Engineer: The target is the MucBP domain-containing protein from Streptococcus suis: AHAPENGVVKEGEQTITYEYKEKVETPVVKTGSVVARYVIEGTEDEIADDKSVKPTDTPVDEPYGDTPPATITKDGKTYELVRTRTNEGDAPSNGTVVEGEQTITYEYKEKVETPV

The starting nanobody is: DVQLVESGGGLVQAGGSLRVSCAASGRTSSINGMGWFRQAPGKEREFVAAITWRGGNTYYADSVKGRFTISRDSAKNTVYLQMNSLKPEDTAVYYCAANRRSYYDVLTNPEKYDYWGQGTQVTVSS

Computed backbone of the complex, before any changes:
Amino acid sequence: AHAPENGVVKEGEQTITYEYKEKVETPVVKTGSVVARYVIEGTEDEIADDKSVKPTDTPVDEPYGDTPPATITKDGKTYELVRTRTNEGDAPSNGTVVEGEQTITYEYKEKVETPV
Amino acid sequence: DVQLVESGGGLVQAGGSLRVSCAASGRTSSINGMGWFRQAPGKEREFVAAITWRGGNTYYADSVKGRFTISRDSAKNTVYLQMNSLKPEDTAVYYCAANRRSYYDVLTNPEKYDYWGQGTQVTVSS
Repeated sequence: AHAPENGVVKEGEQTITYEYKEKVETPVVKTGSVVARYVIEGTEDEIADDKSVKPTDTPVDEPYGDTPPATITKDGKTYELVRTRTNEGDAPSNGTVVEGEQTITYEYKEKVETPV
Repeated sequence: DVQLVESGGGLVQAGGSLRVSCAASGRTSSINGMGWFRQAPGKEREFVAAITWRGGNTYYADSVKGRFTISRDSAKNTVYLQMNSLKPEDTAVYYCAANRRSYYDVLTNPEKYDYWGQGTQVTVSS
């Protein structure tokens, strides 16, 4: 069997351990997440589960982009995309990750079938 | 709108544990971040912990890291703060707060929160 490739210098004799204080590692990488949600226009009523656009361990400054579905079906109803909301607290569908969480809000309107 | 109600405060010996809760009601789907703050007598209200509502990112003040854990139960619209290894300097009124924003600079700044609970007293005896 081949000996381990530890390039060794033959100092296996150093059984003397120098005692060092353990270094405290501080996190240096900031992270954030981006989540998309789907609501009825003008409301906070959600019509689909959230989508993870960027997970919680995504480094800050990583670019993100998302394209929402043109339609969503819920409880037998069809909803059509109206807009990406731009209110306070809403994130754009494209941007860069910041520390914390950004929530993209897509607004949908029910497709109404007209009776005859 | 949104109402926040804290519970679970009380008296505990140093080294002990408490769990405080914050139940949210009303238009809770507009909440994107929640946090805990505390205020001791004669001091300003300070950040303790925060959680992003949808992704579950957590943030802690340095003074509580490793001892406190924030979590949420989405089915109950409730946020918890598990406080372990409590010290007398943790004695304060603990406030729950909620925000439509979840950026880090917003979550850690009490002036940026839209909704506040009434507070619950935590007292740690030496």

Analyst: All structures and binding effects here are computed estimates, which only experiments could confirm.

Engineer: Numbering each chain sequentially, what does R27S in the binder's CDR1 do?

Analyst: It is predicted to be damaging. Arg27 has no lasting contact with the target, yet with serine the nanobody cannot be placed reliably. The contacts don't explain this, and the starting design remains the baseline.

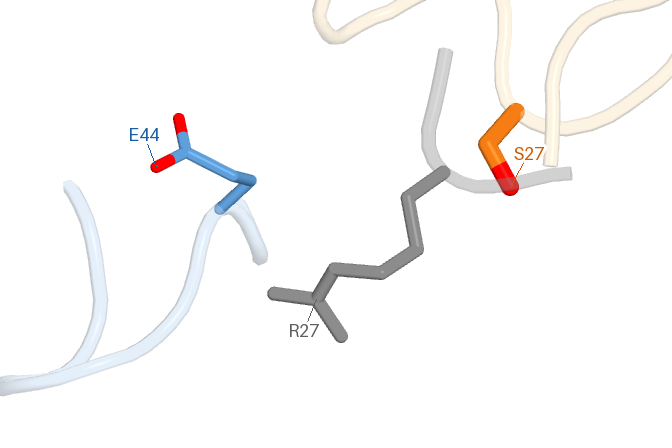
R27S is shown with target Glu44, with the old side chain gray, the new one orange and target residues blue. In every panel, a dashed line is a polar contact in that particular model; the text goes by what most predictions agree on, which may be fewer bonds.

Engineer: What about T52Y in CDR2?

Analyst: That variant is less likely to bind, by the model. Thr52 rests against target Gly100 and Glu101, whereas tyrosine leaves the binding arrangement uncertain. The ring may be too large for that space, so threonine stays.

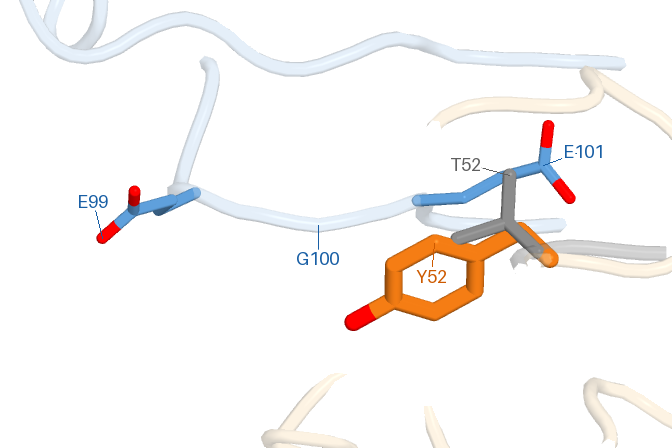
T52Y is overlaid on the earlier design's pose, with target Glu99, Gly100 and Glu101.

Engineer: And S29G in CDR1?

Analyst: This mutation is predicted to be advantageous and joins the baseline. Glycine keeps the backbone hydrogen bond to target Arg37 but gives up serine's packing against target Glu44. Its extra backbone freedom may let the loop make that bond more comfortably.

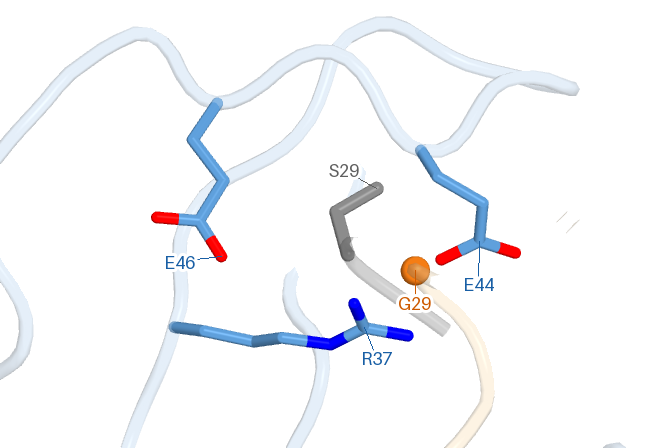
S29G is shown with target Arg37, Glu44 and Glu46.

Engineer: How does Y103S in CDR3 fare?

Analyst: By the model, it is far more likely to bind, so Ser103 is carried forward. Tyrosine lies against target Val98, while serine only grazes the target stretch from Val98 to Glu101. No new bond explains the gain, but removing the ring may help CDR3 settle along that stretch.

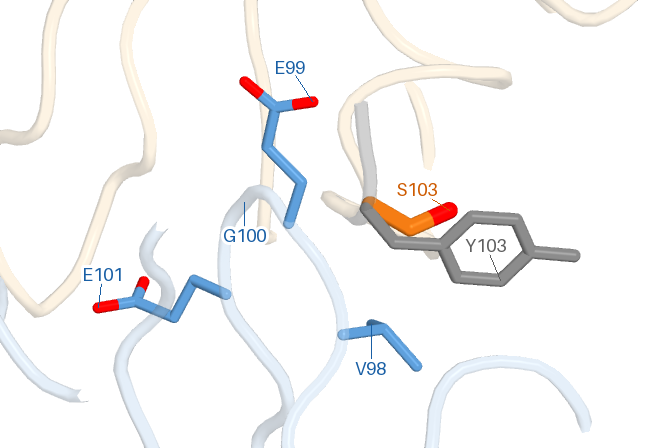
Y103S is shown with target Val98, Glu99, Gly100 and Glu101.

Engineer: What happens next door with Y104R?

Analyst: It is predicted to be damaging, and Tyr104 stays. Like tyrosine, arginine packs against target Glu99 and hydrogen bonds with it backbone to backbone. It also adds a salt bridge to that glutamate, so the contacts alone don't account for the decline.

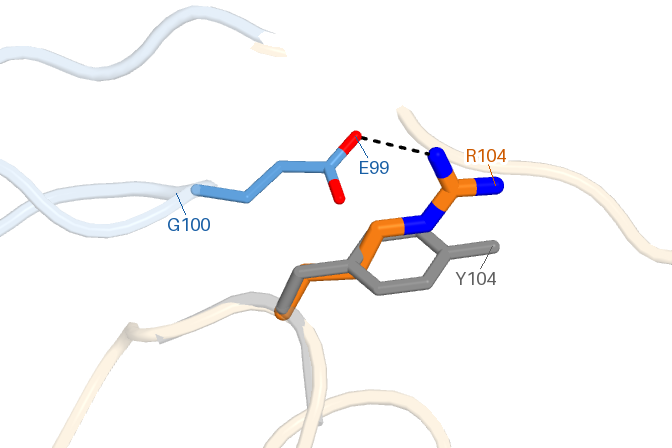
Y104R is shown with target Glu99 and Gly100.

Engineer: Suppose CDR2 takes G55S and N57I together?

Analyst: The pair is predicted to be advantageous, and both enter the baseline. Ser55 keeps glycine's backbone hydrogen bond to target Glu101 and adds side-chain bonds to target Ser33 and Glu101. Ile57 loses asparagine's hydrogen bonds to target Ser33, Thr56 and the Gly100 backbone, but still leans on Thr56. In CDR3, Ser102 gains a hydrogen bond to target Glu101, and Ser103 gains backbone pairing with it. This trial alone cannot divide the credit.

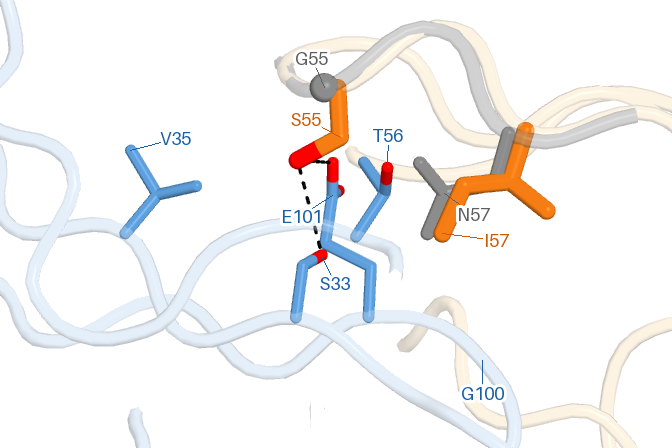
G55S and N57I are shown with target Ser33, Val35, Thr56, Gly100 and Glu101.

Engineer: What does S55G do, with Ile57 left in place?

Analyst: The reversion makes the design less likely to bind, by the model. The backbone bond to target Glu101 survives, but the hydroxyl's bonds to target Ser33 and Glu101 disappear, as does the bond binder Ser102 had gained. That suggests Ser55 contributes in its own right, and it stays.

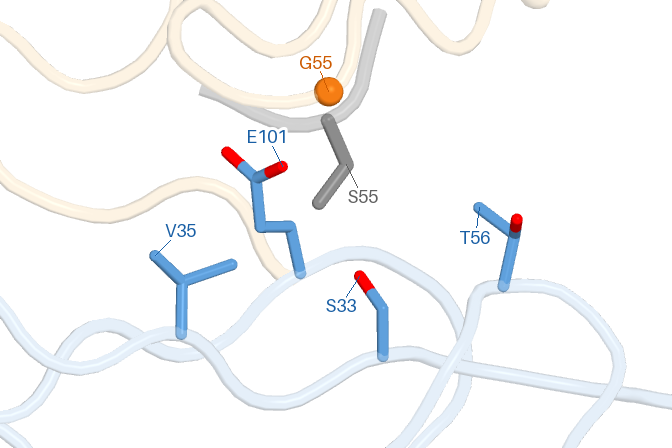
S55G is shown with target Ser33, Val35, Thr56 and Glu101.

Engineer: How about S102Q in CDR3?

Analyst: It is predicted to be severely damaging. Glutamine still pairs backbones with target Glu101, packs against it and bonds to its side chain, and it also reaches target Thr103. However, serine's side-chain bond to the Glu101 backbone is lost. Binder Ser103 also loses its backbone pairing, and binder Arg100 its packing against target Glu88. The longer side chain probably unsettles the loop, so Ser102 is retained.

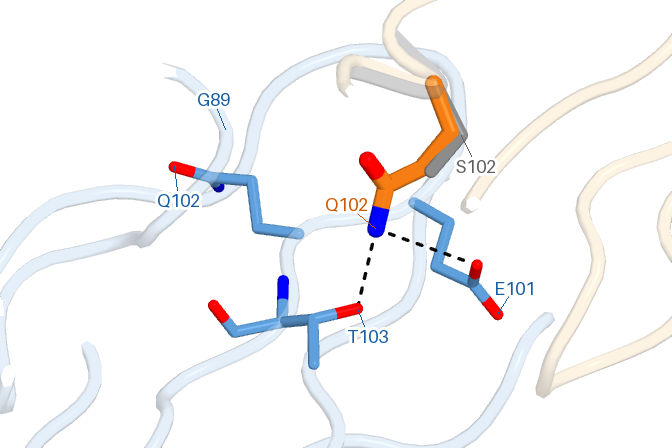
S102Q is shown with target Gly89, Glu101, Gln102 and Thr103.

Engineer: What does S30K do in CDR1?

Analyst: It is predicted to be tolerated, with no clear change, so the baseline holds. Ser30 only brushes target Arg37 and Glu44. Lysine merely skims Glu44, forming no salt bridge despite their opposite charges.

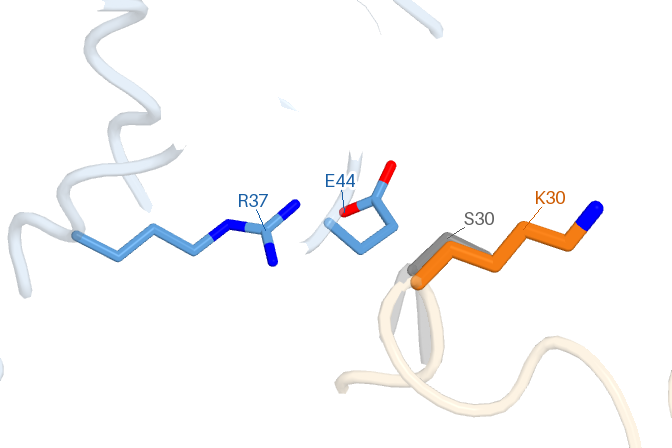
S30K is shown with target Arg37 and Glu44.

Engineer: And S55I with Y59T, both in CDR2?

Analyst: That combination is far less likely to bind, by the model, and is set aside. In the baseline, Ser55 bonds to target Ser33 and Glu101, while Tyr59 lies against target Gly100 and bonds to its backbone. The variant has no dependable placement. Isoleucine lacks a hydroxyl and threonine lacks tyrosine's reach, so either or both could be responsible.

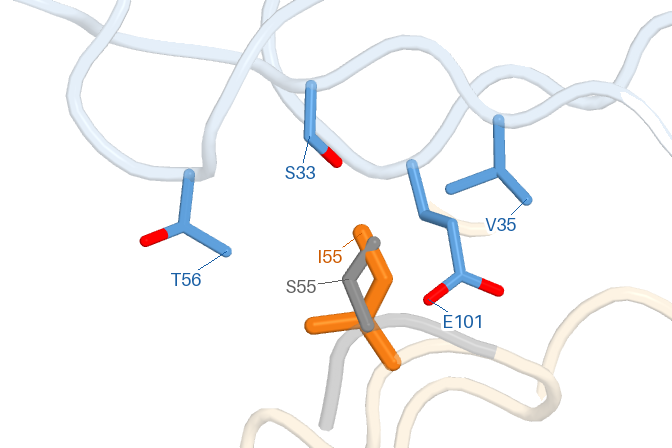
S55I is shown with target Ser33, Val35, Thr56 and Glu101.

Engineer: Staying in CDR2, what about R54N?

Analyst: This is predicted to be highly damaging. Arg54 forms salt bridges with target Glu46 and Asp50, packs along target Val35, Arg37, Glu101 and Thr103, and bonds to Glu101 through its backbone. With asparagine, no convincing complex emerges. Arginine's length and charge apparently outweigh its closeness to the positive Arg37, and it remains in the baseline.

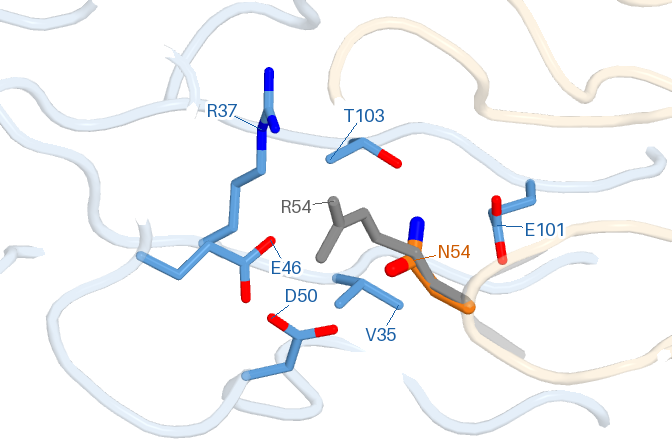
R54N is overlaid on the earlier design's pose, with target Val35, Arg37, Glu46, Asp50, Glu101 and Thr103.

Engineer: What comes of pairing S55H in CDR2 with S102N in CDR3?

Analyst: The design becomes less likely to bind, by the model, so both serines stay. His55 keeps a bond to target Ser33, adds one to target Ser52 and packs against target Ser33 and Thr56, but now bonds to target Glu101 only through its backbone. Asn102 gains a bond to target Thr103 while losing the side-chain bond to the Glu101 backbone. Binder Arg54 also loses its packing against Thr103. Crowding is plausible, though neither mutation can be singled out.

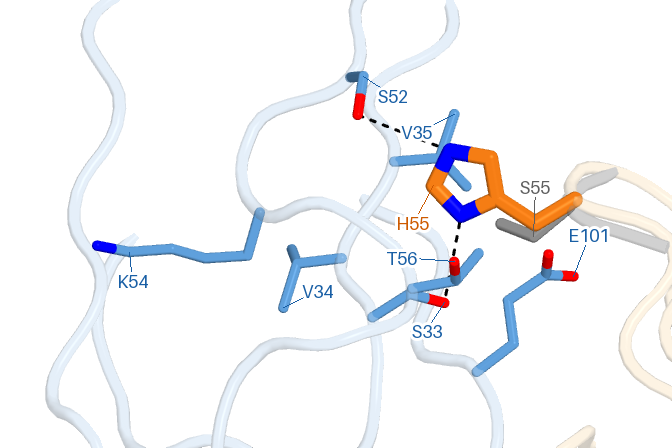
S55H is shown with target Ser33, Val34, Val35, Ser52, Lys54, Thr56 and Glu101.

Engineer: How does Y104K in CDR3 compare with the baseline?

Analyst: It is predicted to be tolerated, about level with tyrosine, and is not adopted. Lysine preserves the backbone pairing and packing with target Glu99 and adds a salt bridge, while binder Ile57 gains contact with target Gly100. Arginine forms that bridge too and fares worse, so charge pairing here seems to offer no reliable gain.

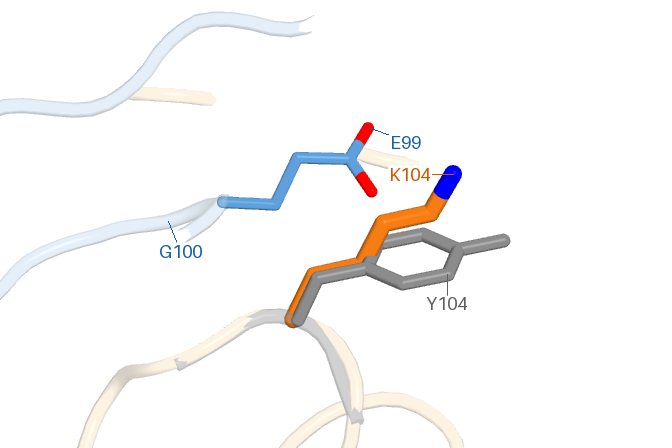
Y104K is shown with target Glu99 and Gly100.

Engineer: And Y104D?

Analyst: By the model, it is much less likely to bind, and Tyr104 stays. Aspartate loses the hold on target Glu99 and finds no stable replacement. Binder Arg54, Tyr59 and Arg100 lose packing against target Thr103, Gly100 and Glu88 respectively, although binder Ile57 picks up target Gly32. Repulsion from Glu99 may shift the whole nanobody.

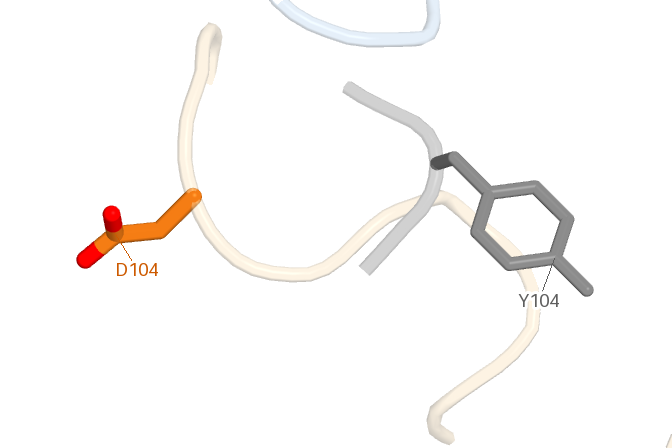
Y104D is shown with the old binder overlaid on the new pose and no target residue near enough to draw.

Engineer: What about S102Y together with Y104R in CDR3?

Analyst: Together they are predicted to be very damaging, and neither is kept. Ser102 and Tyr104 pair with the backbones of target Glu101 and Glu99, but the variant's position on the target is unresolved. Y104R is already unfavorable alone, and a ring at binder position 102 plausibly adds crowding.

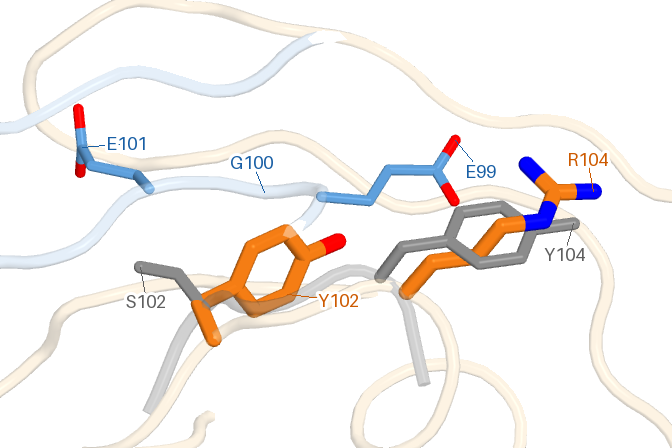
S102Y and Y104R are shown with target Glu99, Gly100 and Glu101.

Engineer: What is the effect of S30N in CDR1?

Analyst: The variant is about as likely to bind, by the model, so the baseline is unchanged. Asparagine, like serine, makes only glancing contact with target Arg37 and Glu44, which fits a position at the rim of the interface.

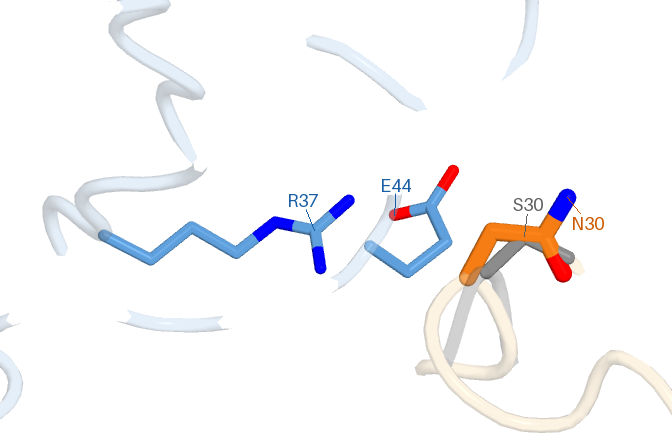
S30N is shown with target Arg37 and Glu44.

Engineer: And Y59K in CDR2?

Analyst: It is predicted to be strongly damaging, so Tyr59 stays. Tyrosine covers target Gly100 and bonds to its backbone, whereas lysine makes no persistent contact. CDR3 suffers too: Arg100 loses its packing against target Glu88, Ser102 its bond to the target Glu101 side chain, and Ser103 its backbone pairing. A flat ring probably suits the exposed glycine and helps position the neighboring loop.

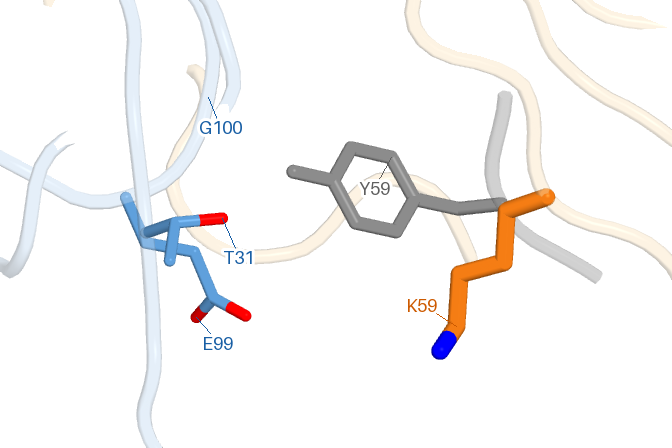
Y59K is shown with target Thr31, Glu99 and Gly100.

Engineer: Which design is best overall?

Analyst: The one carrying S29G, G55S, N57I and Y103S. By the model, it is far more likely to bind than the start, and its interface is predicted with confidence. Its sequence is: DVQLVESGGGLVQAGGSLRVSCAASGRTGSINGMGWFRQAPGKEREFVAAITWRSGITYYADSVKGRFTISRDSAKNTVYLQMNSLKPEDTAVYYCAANRRSSYDVLTNPEKYDYWGQGTQVTVSS

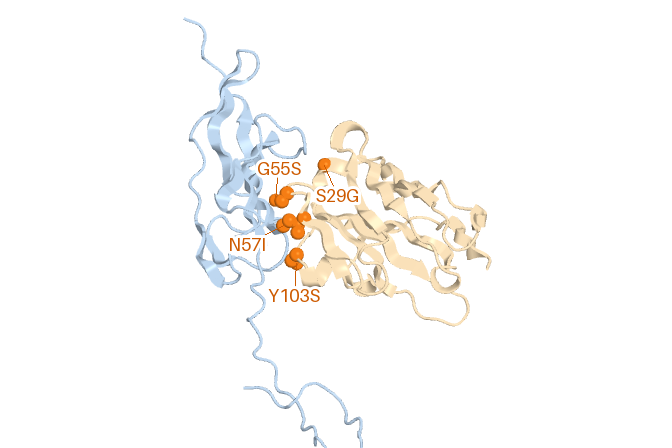
The whole final complex is shown with the target pale blue, the binder pale orange and side chains that differ from the start as orange spheres.

Engineer: What does this target want from a binder?

Analyst: The predictions favor a close fit around target Glu99, Gly100 and Glu101. Binder positions 102 to 104 pair with that backbone, with small serines preferred at 102 and 103, and tyrosine or lysine at 104. In CDR2, they favor a long, positive Arg54 reaching target Glu46 and Asp50, a compact Thr52, a Ser55 hydroxyl linking target Ser33 and Glu101, and the Tyr59 ring over target Gly100. Ile57 is compatible, though its own benefit is unresolved. In CDR1, glycine is favored at 29 and arginine over serine at 27, while 30 accepts other polar residues.

The predictions argue against bulk at binder positions 52, 102 and 103, and possibly 55, against aspartate or arginine at 104, and against giving up Arg54 or Tyr59. They favor preserving the backbone pairing and nearby hydroxyl bonds over reaching for extra contacts with larger side chains.